The target is the bacterial transcriptional repressor NrdR.

Target sequence: MKCPFCGSMDTRVLDSRPTLDGTAIRRRRECSSCGKRFTTYERYEEAPVLVVKKDGRREKFDREKIKNGMIKACEKRPVTYEQIEEAVNRICLKLREEGSFEVETKRIGELVMEELKKLDQVAYVRLASVYRDFREVDQFLEIVKELKREKEGEEQ

Starting binder sequence: DDEFVGILAEAFAHLLNRGLDESAKKLIRIVIAEDADMFAKNMESFVKHILDNGASPEKTIKFLELVMEVTDNPDIVSAAEKQKKVAEEILANQ

Predicted starting complex, target first:
């Protein structure tokens, strides 16, 4: 592998270990030319998915955009980075199981909101209000009713 | 509960950030009609959450002014005036 610091191809693996969740292999590497050490992760390559925007444009699927959006939605909320990472992994897995090479932005947004609803209700309301462009009280009242029904079912 | 207060405060922050004052007043009226005592007792928490969600002190002051427009309830007005002074001090120190 090419050294990210000096560009030499003379690098070696010092150590390999699975990540805690088992989804990747963490490798510690050393450049023989500059002596610097760095870490790489080997992950399952997700099938290339194109995201179809509302205007019909297509762009490459980027899981980091989903993760960063969820991090922002959960700002100052009691949601851990691990919970967000696991949620992102579930979204990506579900898109793969659907087997489509193209996915609508709307579908991704629905999956993100489903995960946020399980993680934190305030973060869910925050994202839903922006994503659906809420302007009227009734839109918020519908979300509150939805969340109360789910909370009652969860307590049983 | 704190989660319900957080949800309401998020809704208020969203409406205020969009300049939807009439919708914000409608929501204030609904909350007061449902539980005026809860609204008065949690005013500090609402304001804290609104500020934490990126609403400016100016918009927080606007929220409190809208509250005082829609009710004469002395407990709510007293709580709103107290929090308005806090937000004005934050603004003056920026």
């Amino acid at each position: 592998m090419k050294c990210p610091f000096c560009g030499s191809m003379d690098t070696r693996v010092l150590d390999s270990r699975p990540t805690l969740d088992g989804t990747a292999i963490r490798r510690r590497r050393e450049c023989s030319s500059c002596g610097k050490r760095f870490t790489t992760y080997e992950r399952y390559e997700e099938a290339p998915v194109l995201v179809v925007k509302k205007d019909g444009r297509r762009e490459k699927f980027d899981r980091e955009k989903i993760k960063n959006g969820m991090i922002k939605a959960c700002e100052k909320r009691p949601v851990t980075y691990e919970q967000i990472e696991e949620a992102v992994n579930r979204i990506c897995l579900k898109l793969r199981e659907e087997g489509s090479f193209e996915v609508e932005t709307k579908r991704i947004g629905e999956l993100v909101m489903e995960e946020l609803k399980k993680l934190d209700q305030v973060a869910y309301v925050r994202l839903a209000s922006v994503y659906r462009d809420f302007r009227e009280v009734d839109q918020f009242l519908e979300i509150v009713k939805e969340l109360k029904r789910e909370k009652e079912g969860e307590e049983q | 509960d704190d989660e319900f207060v957080g949800i309401l405060a998020e809704a208020f922050a969203h409406l205020l950030n969009r300049g939807l004052d009439e919708s914000a007043k409608k929501l204030i009226r609904i909350v007061i009609a449902e539980d005026a005592d809860m609204f008065a007792k949690n005013m500090e928490s609402f304001v804290k959450h609104i500020l934490d969600n990126g609403a400016s002190p100016e918009k927080t002051i606007k929220f409190l002014e809208l509250v005082m427009e829609v009710t004469d309830n002395p407990d709510i007005v007293s709580a709103a005036e107290k929090q308005k002074k806090v937000a004005e001090e934050i603004l003056a120190n920026q």

All structures and binding effects described here are computed, not measured.

The first design makes two changes, Arg18→Gln and Leu27→Met, to the starting binder, which serves as the template until a variant outranks it. Binder Arg18 forms a salt bridge with target Asp133, close to the like charge of target Arg135, while Leu27 rests against target Val137. The variant is predicted to associate less readily than the template. It yields no reliable bound structure, so the contacts cannot explain the loss.

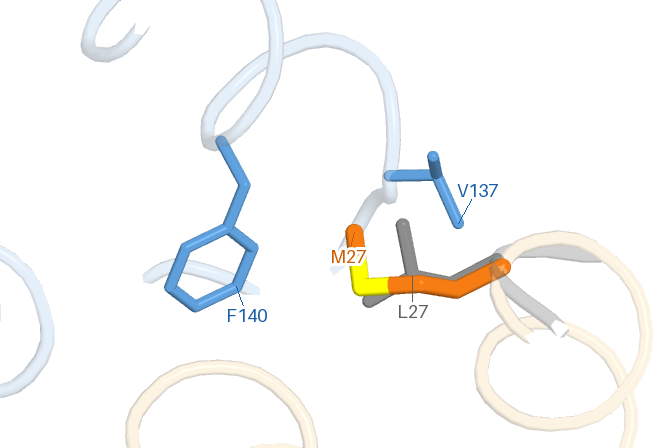
Leu27→Met beside target Val137 and Phe140, with the old side chain in gray, the new one in orange and target residues in blue. These views use one predicted model apiece and draw its polar contacts as dashes; a bond that most other predictions lack is treated as absent in the text.

The second design combines Glu10→Phe with Ser23→Phe. Glu10, in the binder's first helix, lies against target Val125 and forms a salt bridge with Arg126. Ser23, in its second helix, hydrogen-bonds to the backbone of target Arg135. Predicted affinity falls sharply. The binder cannot be placed with confidence, but trading polar interactions for bulky nonpolar rings is a plausible cause.

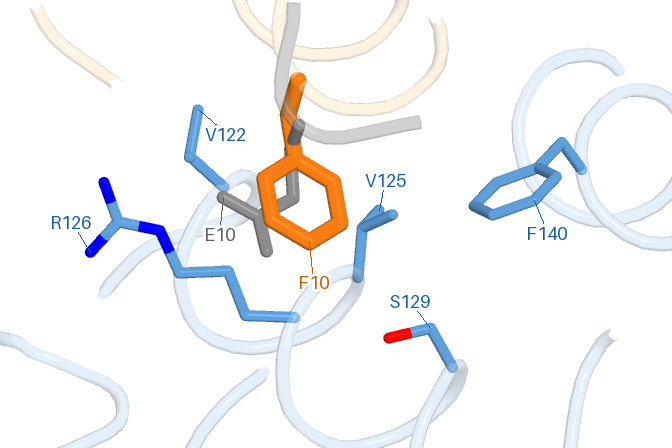
Glu10→Phe with target Val122, Val125, Arg126, Ser129 and Phe140.

His14→Leu is tried alone. The histidine sits against target Ser129, Phe134 and Phe140, hydrogen-bonding to Ser129 and to the Phe134 backbone. The predicted outcome is a large loss of affinity. No dependable pose emerges, though leucine probably fails because it offers neither the flat ring nor the hydrogen bonds of histidine.

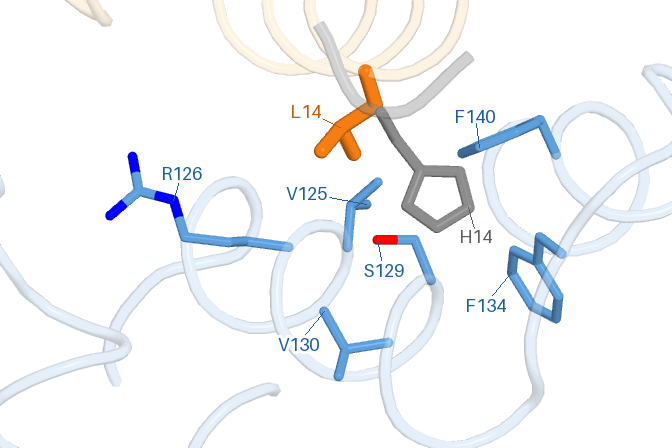
His14→Leu with target Val125, Arg126, Ser129, Val130, Phe134 and Phe140.

The next design pairs Ile30→Tyr with Asp52→Tyr. Ile30 only grazes target Val137 and Leu141, while Asp52, in the binder's third helix, lies along target Lys76 and forms a salt bridge with it. Computed binding strength is lower than for the template. With no trustworthy model of the complex, the effects of lost charge and added bulk cannot be separated.

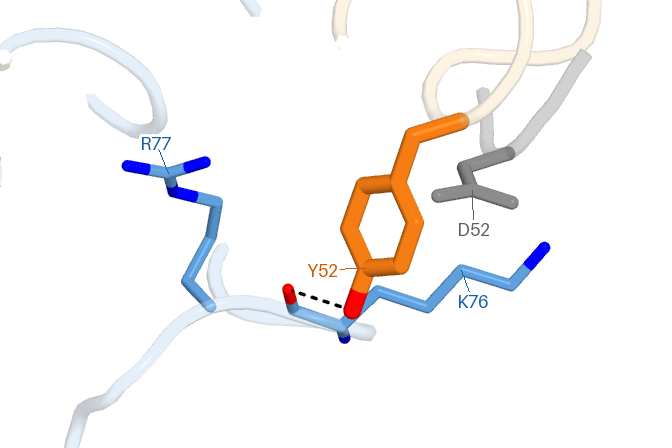
Asp52→Tyr beside target Lys76 and Arg77.

Leu15→Phe and Asn53→Ser come together. Leu15 touches target Phe140, and Asn53 hydrogen-bonds to target Arg126. With both in place, binding is predicted to be stronger than for the template. Phe15 keeps the contact with target Phe140 and also reaches Arg135, Glu136 and Val137, whereas Ser53 hardly meets target Arg126. The ring's broader coverage is a likely source of the gain, although neither change is tested alone. Both pass into the new template.

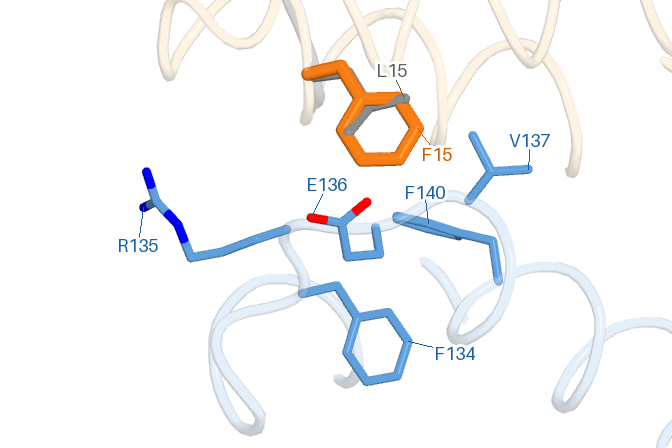
Leu15→Phe with target Phe134, Arg135, Glu136, Val137 and Phe140.

On this template, Glu10→Phe is combined with Ser23→Leu. Glu10 here contacts target Val122 and pairs with Arg126, and Ser23 still bonds to the target's Arg135 backbone. This binder is expected to bind far less avidly than the template. Again there is no credible pose. Glu10→Phe is common to this design and the second, which points to the lost salt bridge, but both also remove the serine's hydrogen bond.

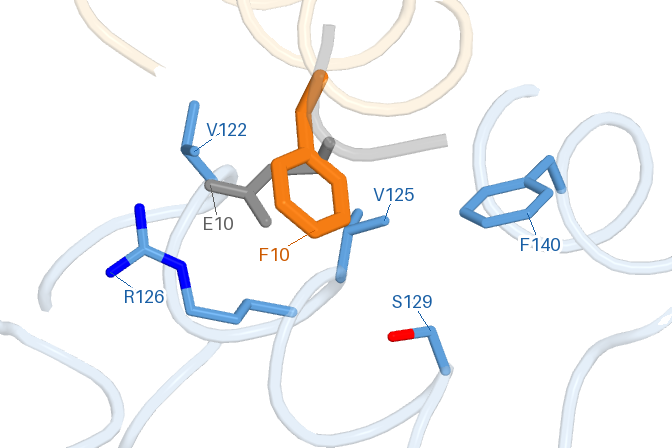
Glu10→Phe among target Val122, Val125, Arg126, Ser129 and Phe140.

Ala11→Ile enlarges a binder side chain that meets target Phe140. In the prediction, the variant associates less readily than the template. Ile11 still meets that ring, but binder Ile7 loses its contact with target Val125, and binder Asp52 its salt bridge with target Lys76. The branched side chain may be too large for the space and shift the binder.

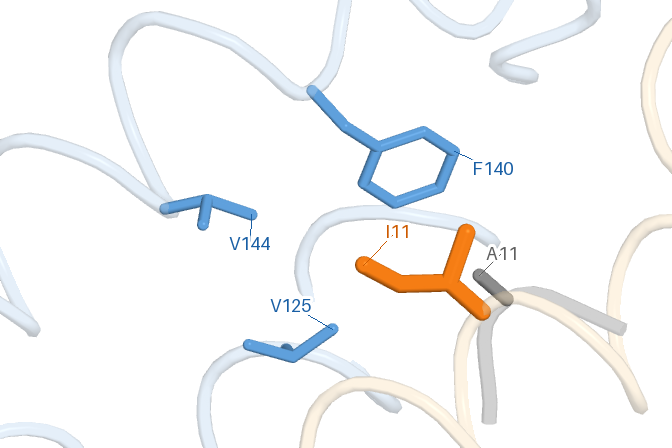
Ala11→Ile with target Val125, Phe140 and Val144.

The next changes are Glu3→Asn and Ser23→Lys. Glu3 lies against target Gln121 and forms a salt bridge with Lys151, while Ser23 holds the backbone of target Arg135. Predicted affinity goes up. Lys23 exchanges the backbone bond for a salt bridge with target Glu136, and Asn3 only brushes target Arg77, Gln121 and Val122. The new charge pair may help offset the salt bridges lost at binder positions 3 and 52, but the credit cannot be assigned to either change. Both are carried forward.

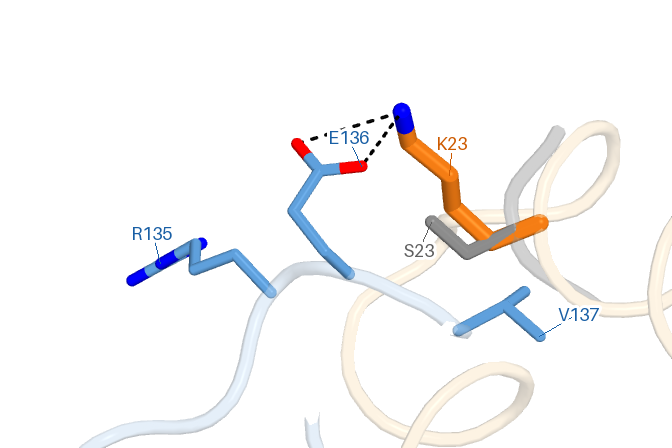
Ser23→Lys beside target Arg135, Glu136 and Val137.

Ala11→Gly removes the methyl group that touches target Phe140. The predicted result is a gain of affinity. Gly11 scarcely reaches that ring and binder His14 no longer rests on it, but binder Leu27 now does, and binder Glu10 gains contact with target Val125. Glycine usually destabilizes a helix, yet together with the isoleucine result this suggests that less bulk here lets the surfaces settle together better. This design becomes the template.

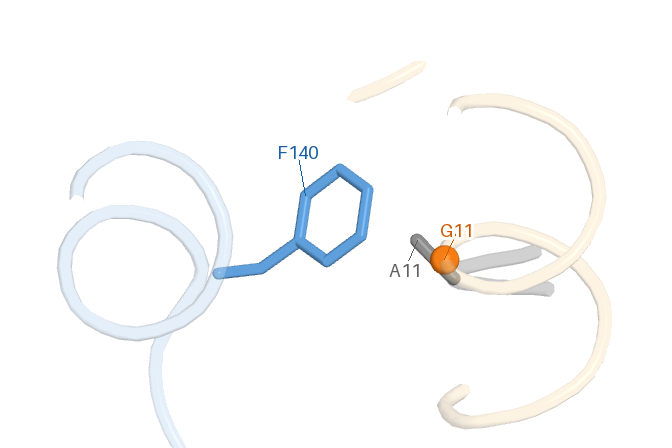
Ala11→Gly beside target Phe140.

His14→Ser is paired with Asp52→Val. His14 contacts target Ser129 and Phe134 and bonds to the latter's backbone, while Asp52 leans on target Lys76. Modelled binding strength is far lower than for the template. Val52 keeps its contact, but Ser14 hardly reaches the histidine's partners, and binder Phe15 loses target Phe140. New hydrogen bonds, from binder Asn3 to target Arg77 and from binder Arg18 to the target's Phe134 backbone, do not compensate. Given the effect of His14→Leu alone, removing the histidine is the likelier cause.

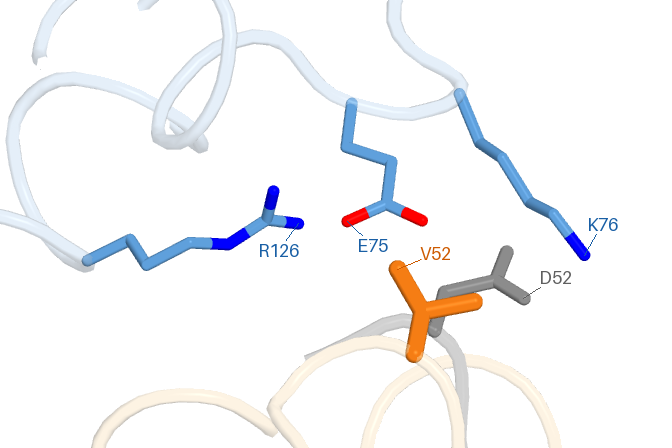
Asp52→Val with target Glu75, Lys76 and Arg126.

Glu10→Asp shortens a side chain that lies across target Val122, Val125 and Arg126 and forms a salt bridge with the arginine. With aspartate in place, predicted binding is weaker than for the template. The salt bridge survives, but the contact with target Val122 does not. The reach of glutamate therefore appears to matter, and charge alone is not enough.

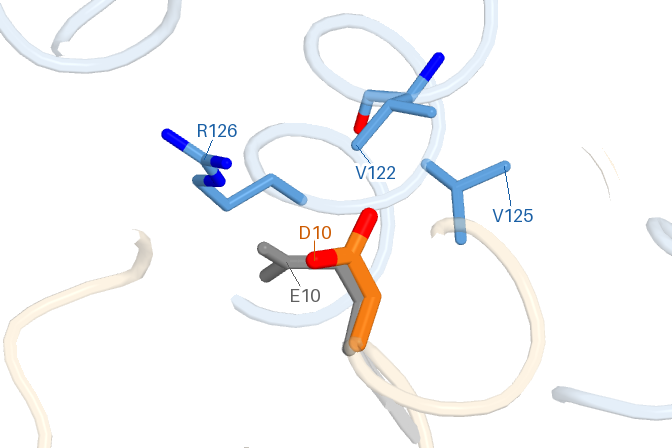
Glu10→Asp with target Val122, Val125 and Arg126.

Another design joins Arg18→Lys to Lys23→Asn. The old residues form salt bridges with target Asp133 and Glu136, respectively. This binder is expected to bind about as avidly as the template, which is retained. Lys18 preserves its salt bridge, while Asn23 bonds to the backbone of target Arg135 and touches Val137. These contacts may make up for the lost pairing with target Glu136 and for binder Phe15 no longer touching target Arg135.

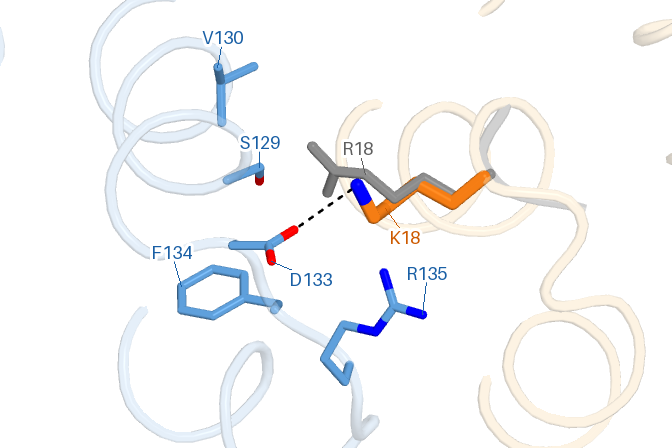
Arg18→Lys with target Ser129, Val130, Asp133, Phe134 and Arg135.

Arg18→Lys is then made alone, replacing the arginine that pairs with target Asp133 near target Arg135. The variant is predicted to associate about as readily as the template, and the change is not kept. Lysine has the same attractive and repulsive neighbors, so either positive residue seems to serve. By comparison, Lys23→Asn in the preceding design also appears roughly neutral.

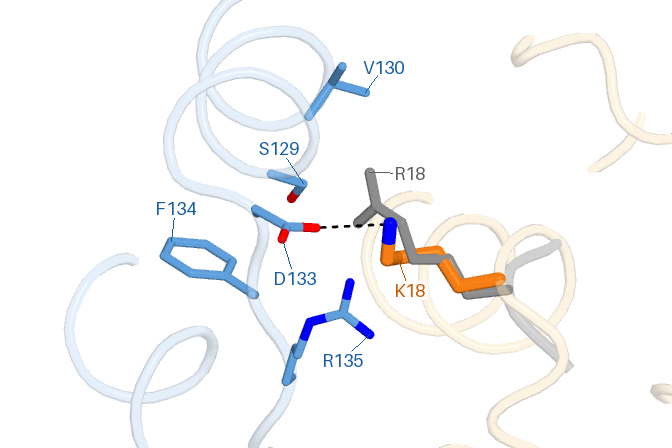
Arg18→Lys among target Ser129, Val130, Asp133, Phe134 and Arg135.

Gly6→Phe and Asp52→Trp are introduced together. Gly6 makes only marginal contact with target Val122, and Asp52 rests on target Lys76. Predicted affinity goes down. Phe6 now presses on target Val122, and Trp52 spreads over target Glu75, Lys76 and Arg126. Binder Asn3 and Leu20 also gain contacts, but binder Ile7 loses target Gln121 and binder Glu10 loses target Val125. The large rings may make their contacts at the expense of the first helix's fit.

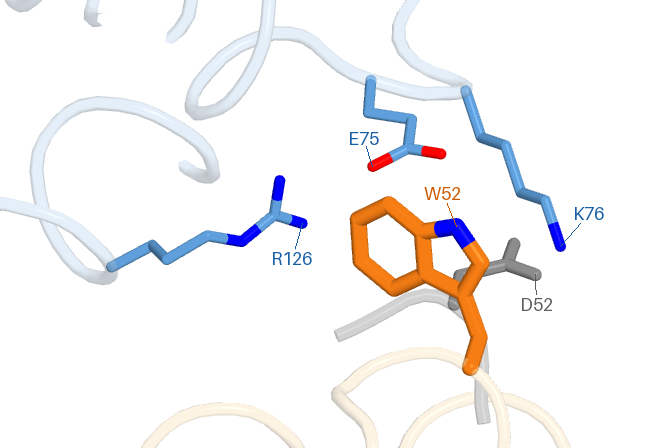
Asp52→Trp with target Glu75, Lys76 and Arg126.

Asn3→Tyr replaces a residue that only skims target Arg77 and Val122. Computed binding strength is lower than for the template. Tyr3 hydrogen-bonds to target Gln121 and lies against Lys151, so the contacts do not explain the loss.

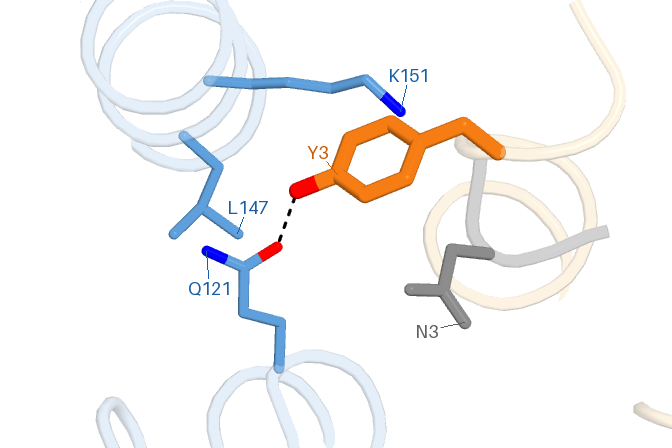
Asn3→Tyr, with the old binder laid onto the new pose, beside target Gln121, Leu147 and Lys151.

The best design overall carries Glu3→Asn, Ala11→Gly, Leu15→Phe, Ser23→Lys and Asn53→Ser. It is predicted to bind far better than the starting binder, and its interface is modelled with confidence.

Final binder sequence: DDNFVGILAEGFAHFLNRGLDEKAKKLIRIVIAEDADMFAKNMESFVKHILDSGASPEKTIKFLELVMEVTDNPDIVSAAEKQKKVAEEILANQ

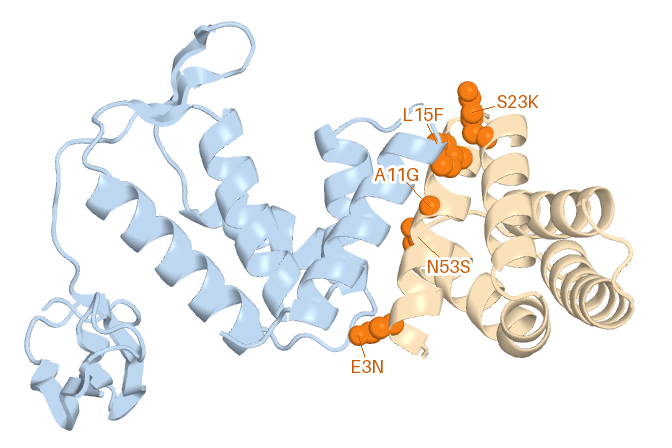
The whole final complex, with the target in pale blue, the binder in pale orange and the side chains that differ from the start as orange spheres.

Against NrdR, the predictions favor a binder whose first helix carries most of the interface. They favor glutamate at position 10, long enough to cover target Val122 and Val125 while pairing with Arg126, and histidine at 14, against target Ser129 and Phe134. Position 11, facing target Phe140, does best as glycine. Phenylalanine at 15 spans target Arg135, Glu136, Val137 and Phe140, though its benefit is seen only together with Ser53. Position 18 accepts arginine or lysine opposite target Asp133, and position 23 accepts lysine or asparagine, polar residues that engage the target loop at Glu136 or Arg135. Nonpolar support comes from binder Ile7, on target Gln121 and Val125, and binder Leu27, on target Val137 and Phe140.

The predictions disfavor replacing His14, shortening Glu10, enlarging position 11 and placing tyrosine at 3. Nonpolar residues at 10 and 23, and aromatic or nonpolar replacements for Asp52, also fare poorly, although these are tested only in pairs of changes. Added bulk that gains contacts does not by itself improve predicted binding, and the fit of the first helix appears to matter more.